Variants of an antibody Fv against a Thermoproteus PaaI family thioesterase

The target is a PaaI family thioesterase from Thermoproteus: MAWESPRQLLSVINKRISESGILSFIGYQVVDLDIGYAEAVFHHDKRLERSGGIIHGGVIVTALDTTMGLAAMAATRGENNVTLELKVNFLEPLDGGLYKVKAKVLRKGLHTVVVDGELLKGQNVLAAKALGTYFIVRT

The starting Fv, numbered sequentially along each chain, is: VH: QVQLVQSGAEVKKPGASVKVSCKASGYTFKDADIHWVRQAPGQGLEWMGRIEVFDGDTKYAPRLQDRVTMTRDTSTSTVYMELSSLRSEDTAVYYCAREFLATLDYWGQGTTVTVSS VL: DVVMTQSPLSLPVTLGQPASISCKSSQSLSKKKNPSFFNWFQQRPGQSPRRLIYWIYDRASGVPDRFSGSGSGTDFTLKISRVEAEDVGVYYCMQNNPDTGTFGQGTRLEIK

Modelled complex:
């Protein structure tokens, strides 16, 4: 893939995502991609809820982890990675609408990438915050 | 500044074809897609289709897919919409619009196409 | 395929009063395979449409904060907290996904 212009890869990346069982089930889509940055969205859907009518925490973690891993991949010109560590603080319940997930690389080392993640609801209300470390897999 | 500049007004007879151009500037042409939207006099907006500028792939509104063709020329940063077998109900203002981040953020000035005998 | 239905189609409003426009989709925009994006456009008399609100909530650059969007699933709303003379025009909702785009019929906002 031509990672010089990551935004041109959105169609290909979203096609791969639609073939994922879990990401397709969430309705996860990447809407922007740049070097060290990724942004994605997904709609509220009843099938993603825990009891009480809010999005299950595992869905939030999946969306954040995927977006943060994509940001790391974009920072490493498409190198594969795996999650070493991910911490998520849940700040607001997700109870309807469209959710935005933003990821920004904080530091790229020789073997690891440290990434900041945010999940927003409504008019840019911060609903979850994440910090993660991704290990670059060279094979 | 992002700009979409369209070709000038056209008057056509029924059965003819029209080809409207949309020249993009102010951004990397292949980074965003172009949609075409038309508006008949006194009516609402009708989506006609879109072209992926990167690879030329198209999707058309089912009502128009037999008559509409969209193309792009990356060397001139220009997108074209051709509508064939024109009818009086094709009289409209034709707009191109840029899709960036899954939304139509910039629109051309519009091209009036009049179909009359 | 996806039909977007606006109400009301005509909205006379007293200057300085609030206005609300509803848009309802024929199916949920959260479809698994091809989720849709929801946007609002404003067309002032004699002008091209312009983006007003994108992704349900986000105001486009230069759009005043008296405009707000909300909604989920099939039901979406555009609100103007205090209508001004410059707000006269037609408002369109739109959904788009990789396969299609669909506009609502438009809501004509006028000052009474």
């Amino acid at each position: 893939m031509a990672w010089e212009s990551p935004r041109q890869l959105l169609s290909v990346i979203n096609k791969r995502i639609s073939e994922s069982g879990i990401l397709s089930f969430i309705g996860y889509q990447v809407v922007d991609l740049d070097i060290g940055y990724a942004e994605a969205v997904f709609h509220h859907d009843k099938r993603l809820e825990r009891s009480g009518g809010i999005i299950h925490g595992g869905v939030i973690v999946t969306a954040l982890d995927t977006t943060m891993g994509l940001a790391a991949m974009a920072a490493t010109r498409g190198e594969n990675n795996v999650t070493l560590e991910l911490k998520v603080n849940f700040l607001e319940p997700l109870d309807g609408g469209l959710y935005k997930v933003k990821a920004k690389v904080l530091r790229k080392g020789l073997h690891t990438v440290v990434v900041d993640g945010e999940l927003l609801k409504g008019q840019n209300v911060l609903a979850a915050k994440a910090l993660g470390t991704y290990f670059i897999v060279r094979t | 500044q992002v700009q979409l500049v369209q070709s000038g007004a056209e008057v056509k007879k029924p059965g003819a074809s029209v080809k409207v151009s949309c020249k993009a500037s102010g951004y990397t042409f292949k980074d965003a897609d172009i949609h075409w939207v038309r508006q008949a006099p006194g009516q609402g907006l009708e989506w006609m289709g879109r072209i992926e500028v990167f690879d030329g792939d198209t999707k058309y509104a089912p009502r128009l897919q037999d008559r509409v063709t969209m193309t792009r020329d990356t060397s001139t940063s220009t997108v074209y919409m051709e509508l064939s077998s024109l009818r009086s109900e094709d009289t409209a203002v034709y707009y191109c619009a840029r899709e960036f981040l899954a939304t139509l953020d910039y629109w051309g000035q519009g091209t009036t196409v009049t179909v009359s005998s | 395929d996806v039909v977007m239905t606006q109400s009301p189609l005509s909205l006379p409003v007293t200057l300085g009063q609030p206005a609300s426009i509803s848009c309802k989709s024929s199916q949920s925009l959260s479809k698994k395979k091809n989720p849709s994006f929801f946007n609002w456009f404003q067309q002032r008399p004699g002008q091209s449409p312009r983006r007003l609100i994108y992704w349900i909530y986000d105001r486009a650059s230069g759009v005043p904060d008296r405009f707000s969007g909300s909604g989920s699933g099939t039901d979406f709303t555009l609100k103007i907290s205090r209508v001004e003379a410059e707000d006269v025009g037609v408002y369109y909702c739109m959904q788009n996904n990789p396969d299609t785009g669909t506009f609502g019929q438009g809501t004509r906002l006028e000052i009474k």

All structures and outcomes here are computed rather than measured, so experiments might show different effects on binding.

The first mutant changes I to T at light position 56 and Y to E at light position 57, and is predicted to bind far worse than the start. Light I56 only grazes target L98, while light Y57 hydrogen-bonds to the backbone of target L98 and lies against target L98, G122 and Q123. The mutant has no reliable pose. Losing the tyrosine is the likelier cause, though the changes are not separated here. The start remains the working design.

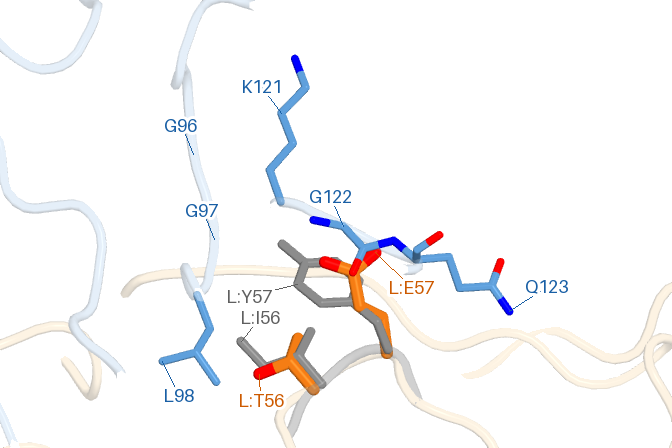
Light I56 to T and Y57 to E are laid onto the earlier pose near target L98, G122 and Q123, with old side chains gray, new ones orange and target residues blue. Each close-up shows one of several predicted models, with close polar atoms joined by dashes; the text counts only contacts that most of the models share.

Changing L to W at light position 29 and D to E at light position 58 is predicted to impair binding severely. Light L29 makes a backbone hydrogen bond to target H43, and light D58 forms a salt bridge with target K100. The bulky ring or the longer acid might fit poorly, but with two changes and no dependable pose, neither can be singled out.

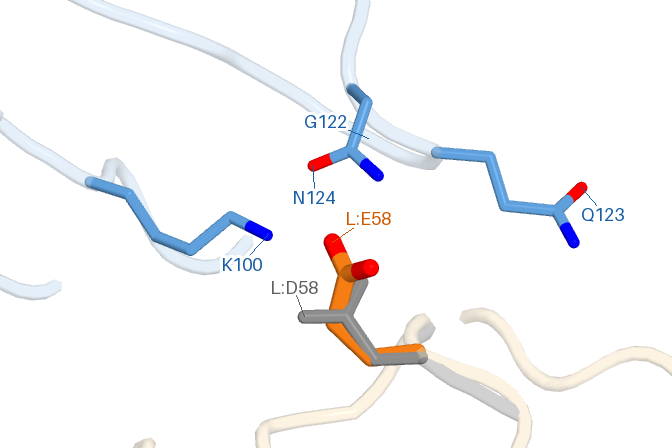
Light D58 to E is laid onto the earlier pose near target K100.

With S to H at light position 36, the mutant comes out far behind in the prediction. The serine makes a backbone hydrogen bond to target H43, and the mutant cannot be placed with confidence. Where the main chain approaches so closely, there may be no room for a ring.

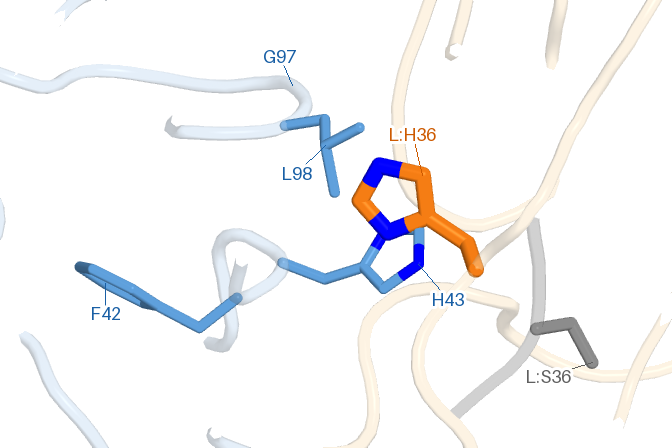
Light S36 to H is overlaid on the earlier pose beside target H43 and L98.

A change of L to E at light position 29 is expected to give a much weaker binder. No trustworthy pose emerges. The leucine's bond to target H43 uses the backbone, so it does not explain the preference; perhaps the hydrophobic side chain helps shape its own loop.

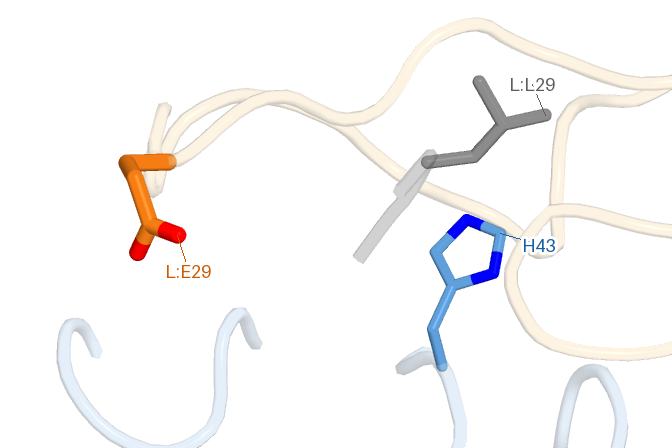
Light L29 to E is overlaid on the earlier pose beside target H43.

Y to D at light position 57, on its own, is predicted to be very harmful. The pose becomes uncertain. A short, charged aspartate is probably a poor substitute for a ring that spans target L98, G122 and Q123, which also fits the earlier mutant with glutamate here.

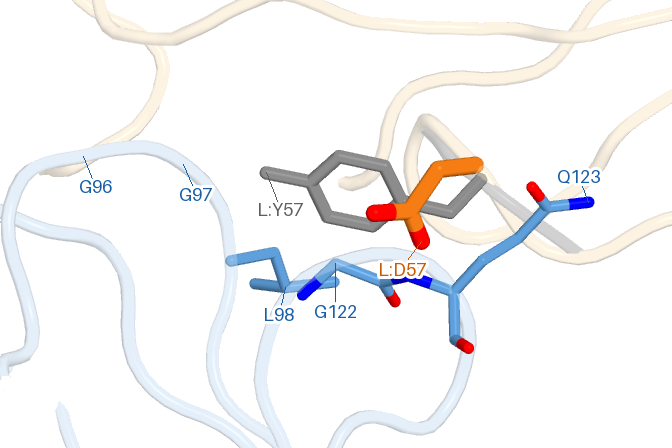
Light Y57 to D is laid onto the earlier pose near target L98, G122 and Q123.

Changing L to K at heavy position 101 is predicted to improve binding. The leucine, in CDR-H3, rests against target D32. Lysine keeps that contact and adds salt bridges to target D32 and E39, so the gain plausibly comes from giving an acidic patch a positive partner. This mutant becomes the working design.

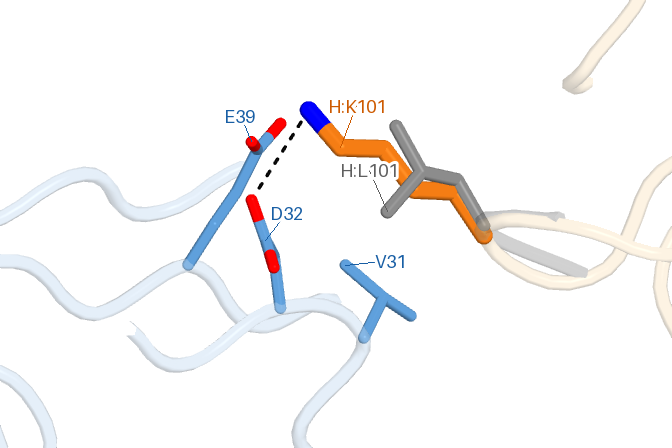
Heavy L101 to K is shown with target V31, D32 and E39.

W to H at light position 55 is predicted to be harmless, with binding about level. Tryptophan covers target V31, E39, L98 and K100, whereas histidine keeps only target L98, and hydrogen bonds from light P35 and S72 disappear. The large ring apparently contributes less than its reach suggests. The working design keeps tryptophan.

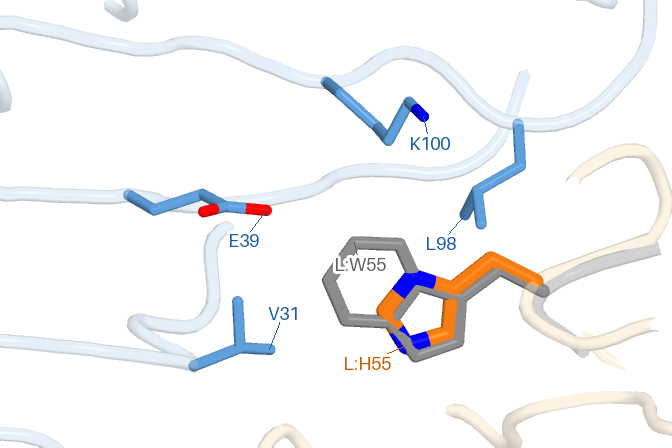
Light W55 to H is shown with target V31, E39, L98 and K100.

The mutant with Y to I at light position 57 is predicted to bind worse. Isoleucine still meets target G122 and Q123 but loses both the packing and the hydrogen bond at target L98, and bonds from light L29 and S72 also go. The penalty is milder than with aspartate, suggesting that a hydrophobic side chain does part of the tyrosine's job.

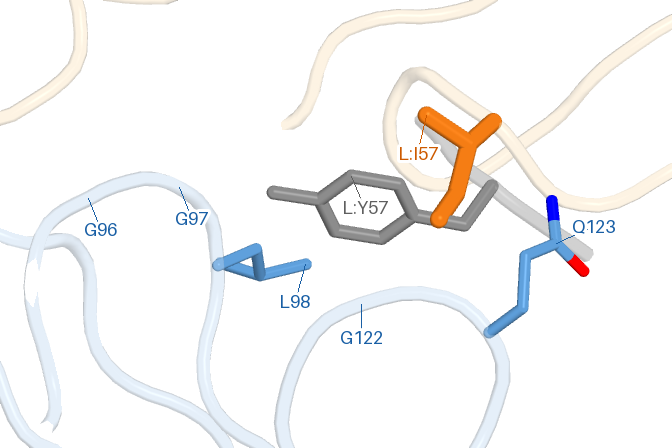
Light Y57 to I appears beside target L98, G122 and Q123.

P to Q at light position 35 leaves predicted binding about the same. Proline sits against target G27 and Q29, with a backbone hydrogen bond to the latter; glutamine retains only target G27. Elsewhere, light S72 loses its hydrogen bond and light W55 gains contact with target V41, which may partly compensate. The change is not kept.

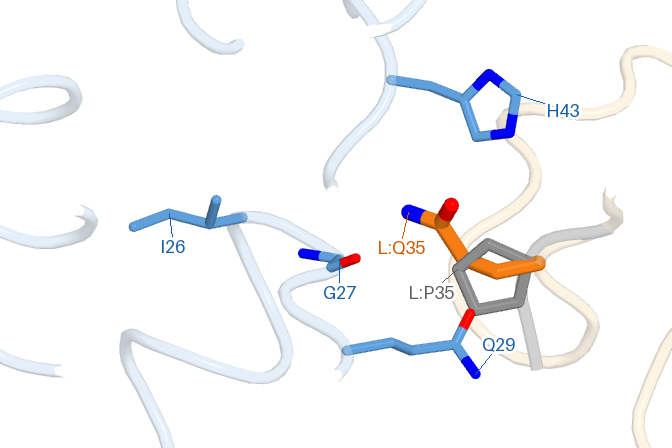
Light P35 to Q appears beside target G27 and Q29.

Changing I to Y at light position 56 is predicted to impair binding. Isoleucine hardly reaches target L98, while tyrosine presses on target H43 and L98, and light K32 gains a salt bridge to target D45. However, light L29 and P35 lose their backbone hydrogen bonds. The ring may win its contacts by displacing the neighbouring CDR-L1 loop.

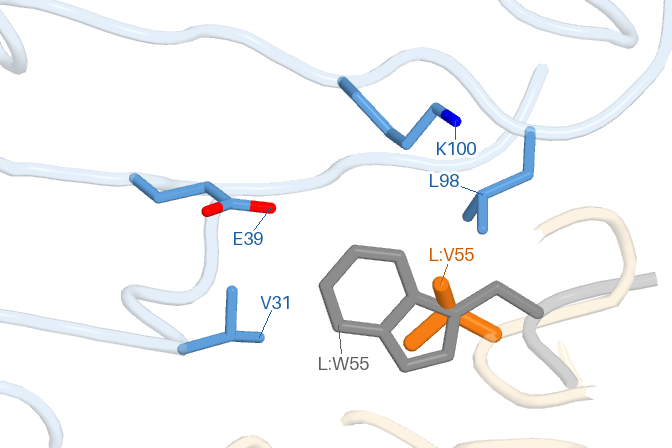
Light W55 to V is shown with target V31, E39, L98 and K100.



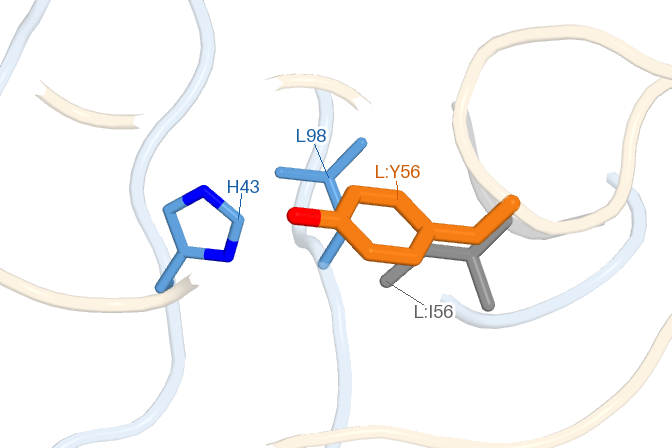
Light I56 to Y appears beside target H43 and L98.

A separate mutant of the same working design, tried just before that tyrosine, combines S to H at light position 36 with W to V at light position 55 and is expected to be a far weaker binder. It has no reliable pose in which to follow the old contacts with target H43 and L98. The histidine was very harmful alone, so valine cannot be judged from it.

D to R at light position 58 comes out far behind in the prediction. Aspartate pairs with target K100, and arginine would put a larger, positive group beside that lysine. Repulsion is a reasonable inference, although the mutant's pose is too uncertain to show it.

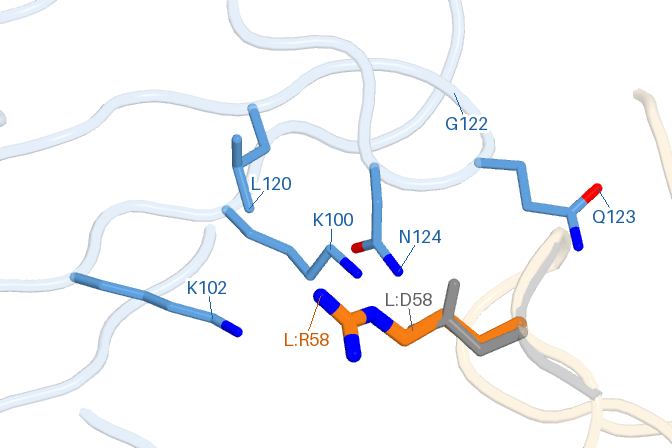
Light D58 to R is laid onto the earlier pose near target K100 and K102.

Together, S to L at light position 30 and K to R at light position 31 are predicted to be harmful. Leucine extends the serine's contact with target H43 to target H44, while light position 31 has no lasting contact either way. Hydrogen bonds from light L29, P35 and S72 are lost, hinting at a loop shift that either change could cause.

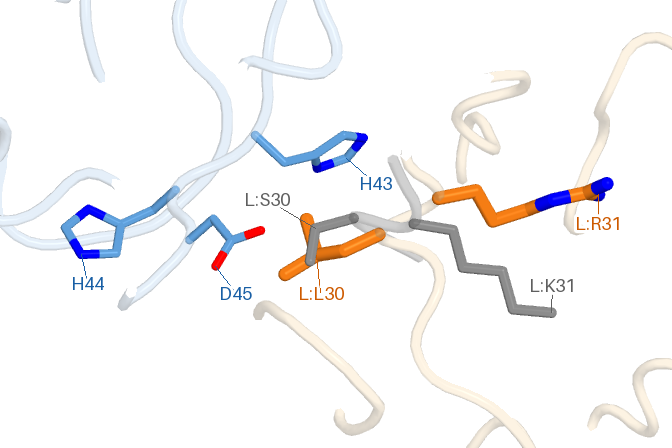
Light S30 to L and K31 to R are shown with target H43, H44 and D45.

With K to G at light position 32, the mutant comes out ahead in the prediction. Lysine touches target F25, glycine has no steady contact, and the light L29 backbone bond is lost, so the contacts do not explain the gain. Glycine may relax the loop or remove an unfavorable charge, since the lysine lies near target R47 in the starting design. The change joins the working design.

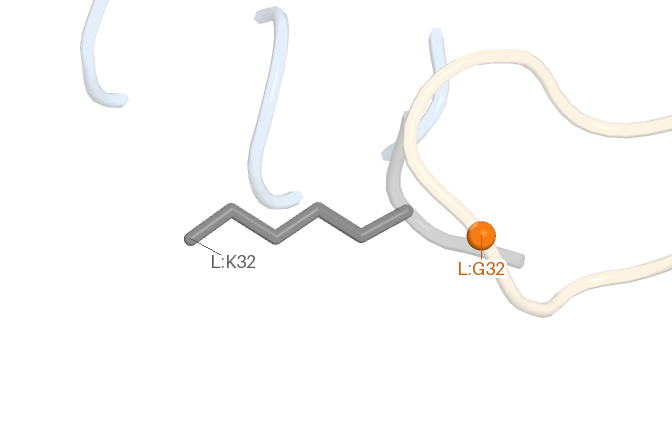
Light K32 to G is shown with the old binder laid onto the new pose.

D to N at heavy position 31 is expected to make a weaker binder. Asparagine preserves the packing against target R7 and the hydrogen bond to target Q8, but loses the salt bridge to target R7. Because the two side chains are so similar in shape, charge is the likely difference.

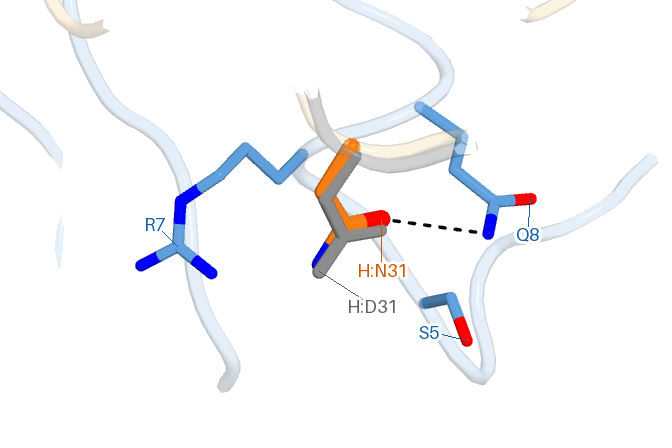
Heavy D31 to N appears beside target S5, R7 and Q8.

The mutant with F to L at heavy position 54 and W to L at light position 55 is predicted to bind better. Heavy L54 contacts target Q8 as phenylalanine did. Light L55 keeps target V41 and L98 while giving up target V31, E39 and K100. Heavy A102 now reaches target V31, light I56 settles against target L98, and the light L29 backbone bond returns. Smaller side chains may allow a closer fit, though neither change can be credited alone. Both enter the working design.

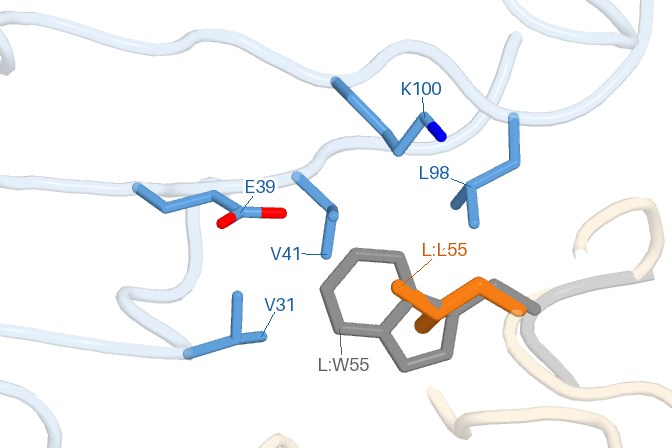
Light W55 to L is shown with target V31, E39, V41, L98 and K100.

Changing D to T at light position 58 is predicted to impair binding. The salt bridge with target K100 gives way to a glancing contact, and light S30 and S72 lose hydrogen bonds, although heavy D31 gains one to target S5. A neutral residue costs less than arginine did, consistent with a preference for negative charge. Aspartate stays.

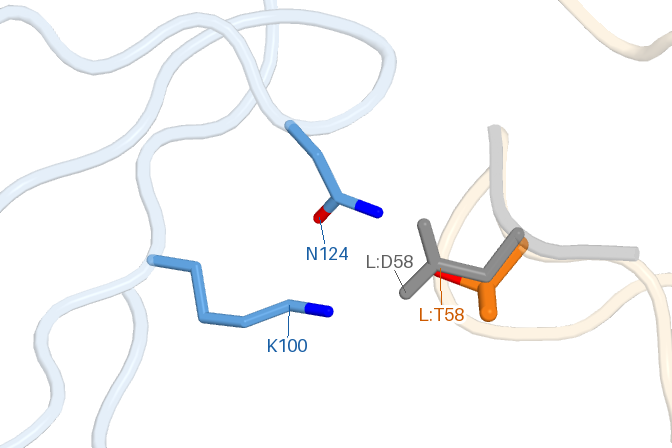
Light D58 to T appears beside target K100 and N124.

The best design overall carries heavy F54 to L, heavy L101 to K, light K32 to G and light W55 to L, and is predicted to bind far better than the start, with a confidently modelled interface. Its sequence is: VH: QVQLVQSGAEVKKPGASVKVSCKASGYTFKDADIHWVRQAPGQGLEWMGRIEVLDGDTKYAPRLQDRVTMTRDTSTSTVYMELSSLRSEDTAVYYCAREFKATLDYWGQGTTVTVSS VL: DVVMTQSPLSLPVTLGQPASISCKSSQSLSKGKNPSFFNWFQQRPGQSPRRLIYLIYDRASGVPDRFSGSGSGTDFTLKISRVEAEDVGVYYCMQNNPDTGTFGQGTRLEIK

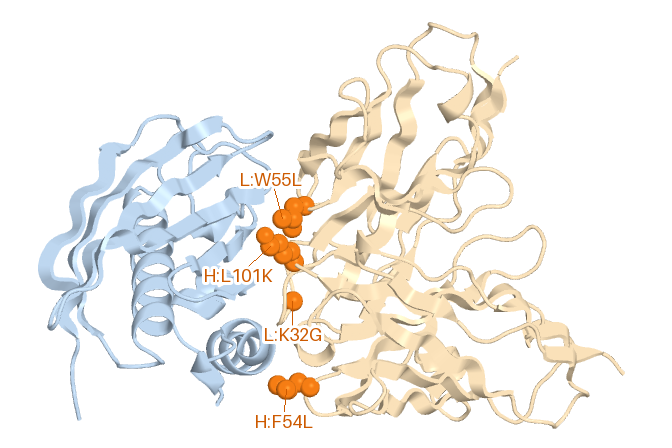
The final complex shows the target in pale blue and the binder in pale orange, with side chains that differ from the start as orange spheres.

Against this target, the predictions favor matched charges: lysine at heavy 101 beside target D32, and aspartate at light 58 beside target K100. They also favor aspartate at heavy 31 beside target R7, although that salt bridge is not seen in the final model. Across the target's strands at V31, V41 and L98, they favor tyrosine at light 57 for packing and hydrogen bonding, supported by light I56 and the unvaried light F37. Leucines at light 55 and heavy 54 do well as a pair.

In CDR-L1, near target H43, the predictions favor leucine at light 29, serine at light 36 and glycine at light 32. They argue against acids at light 29 or 57, a positive charge at light 58, and rings at light 36 or 56, even where extra bulk brings new contacts.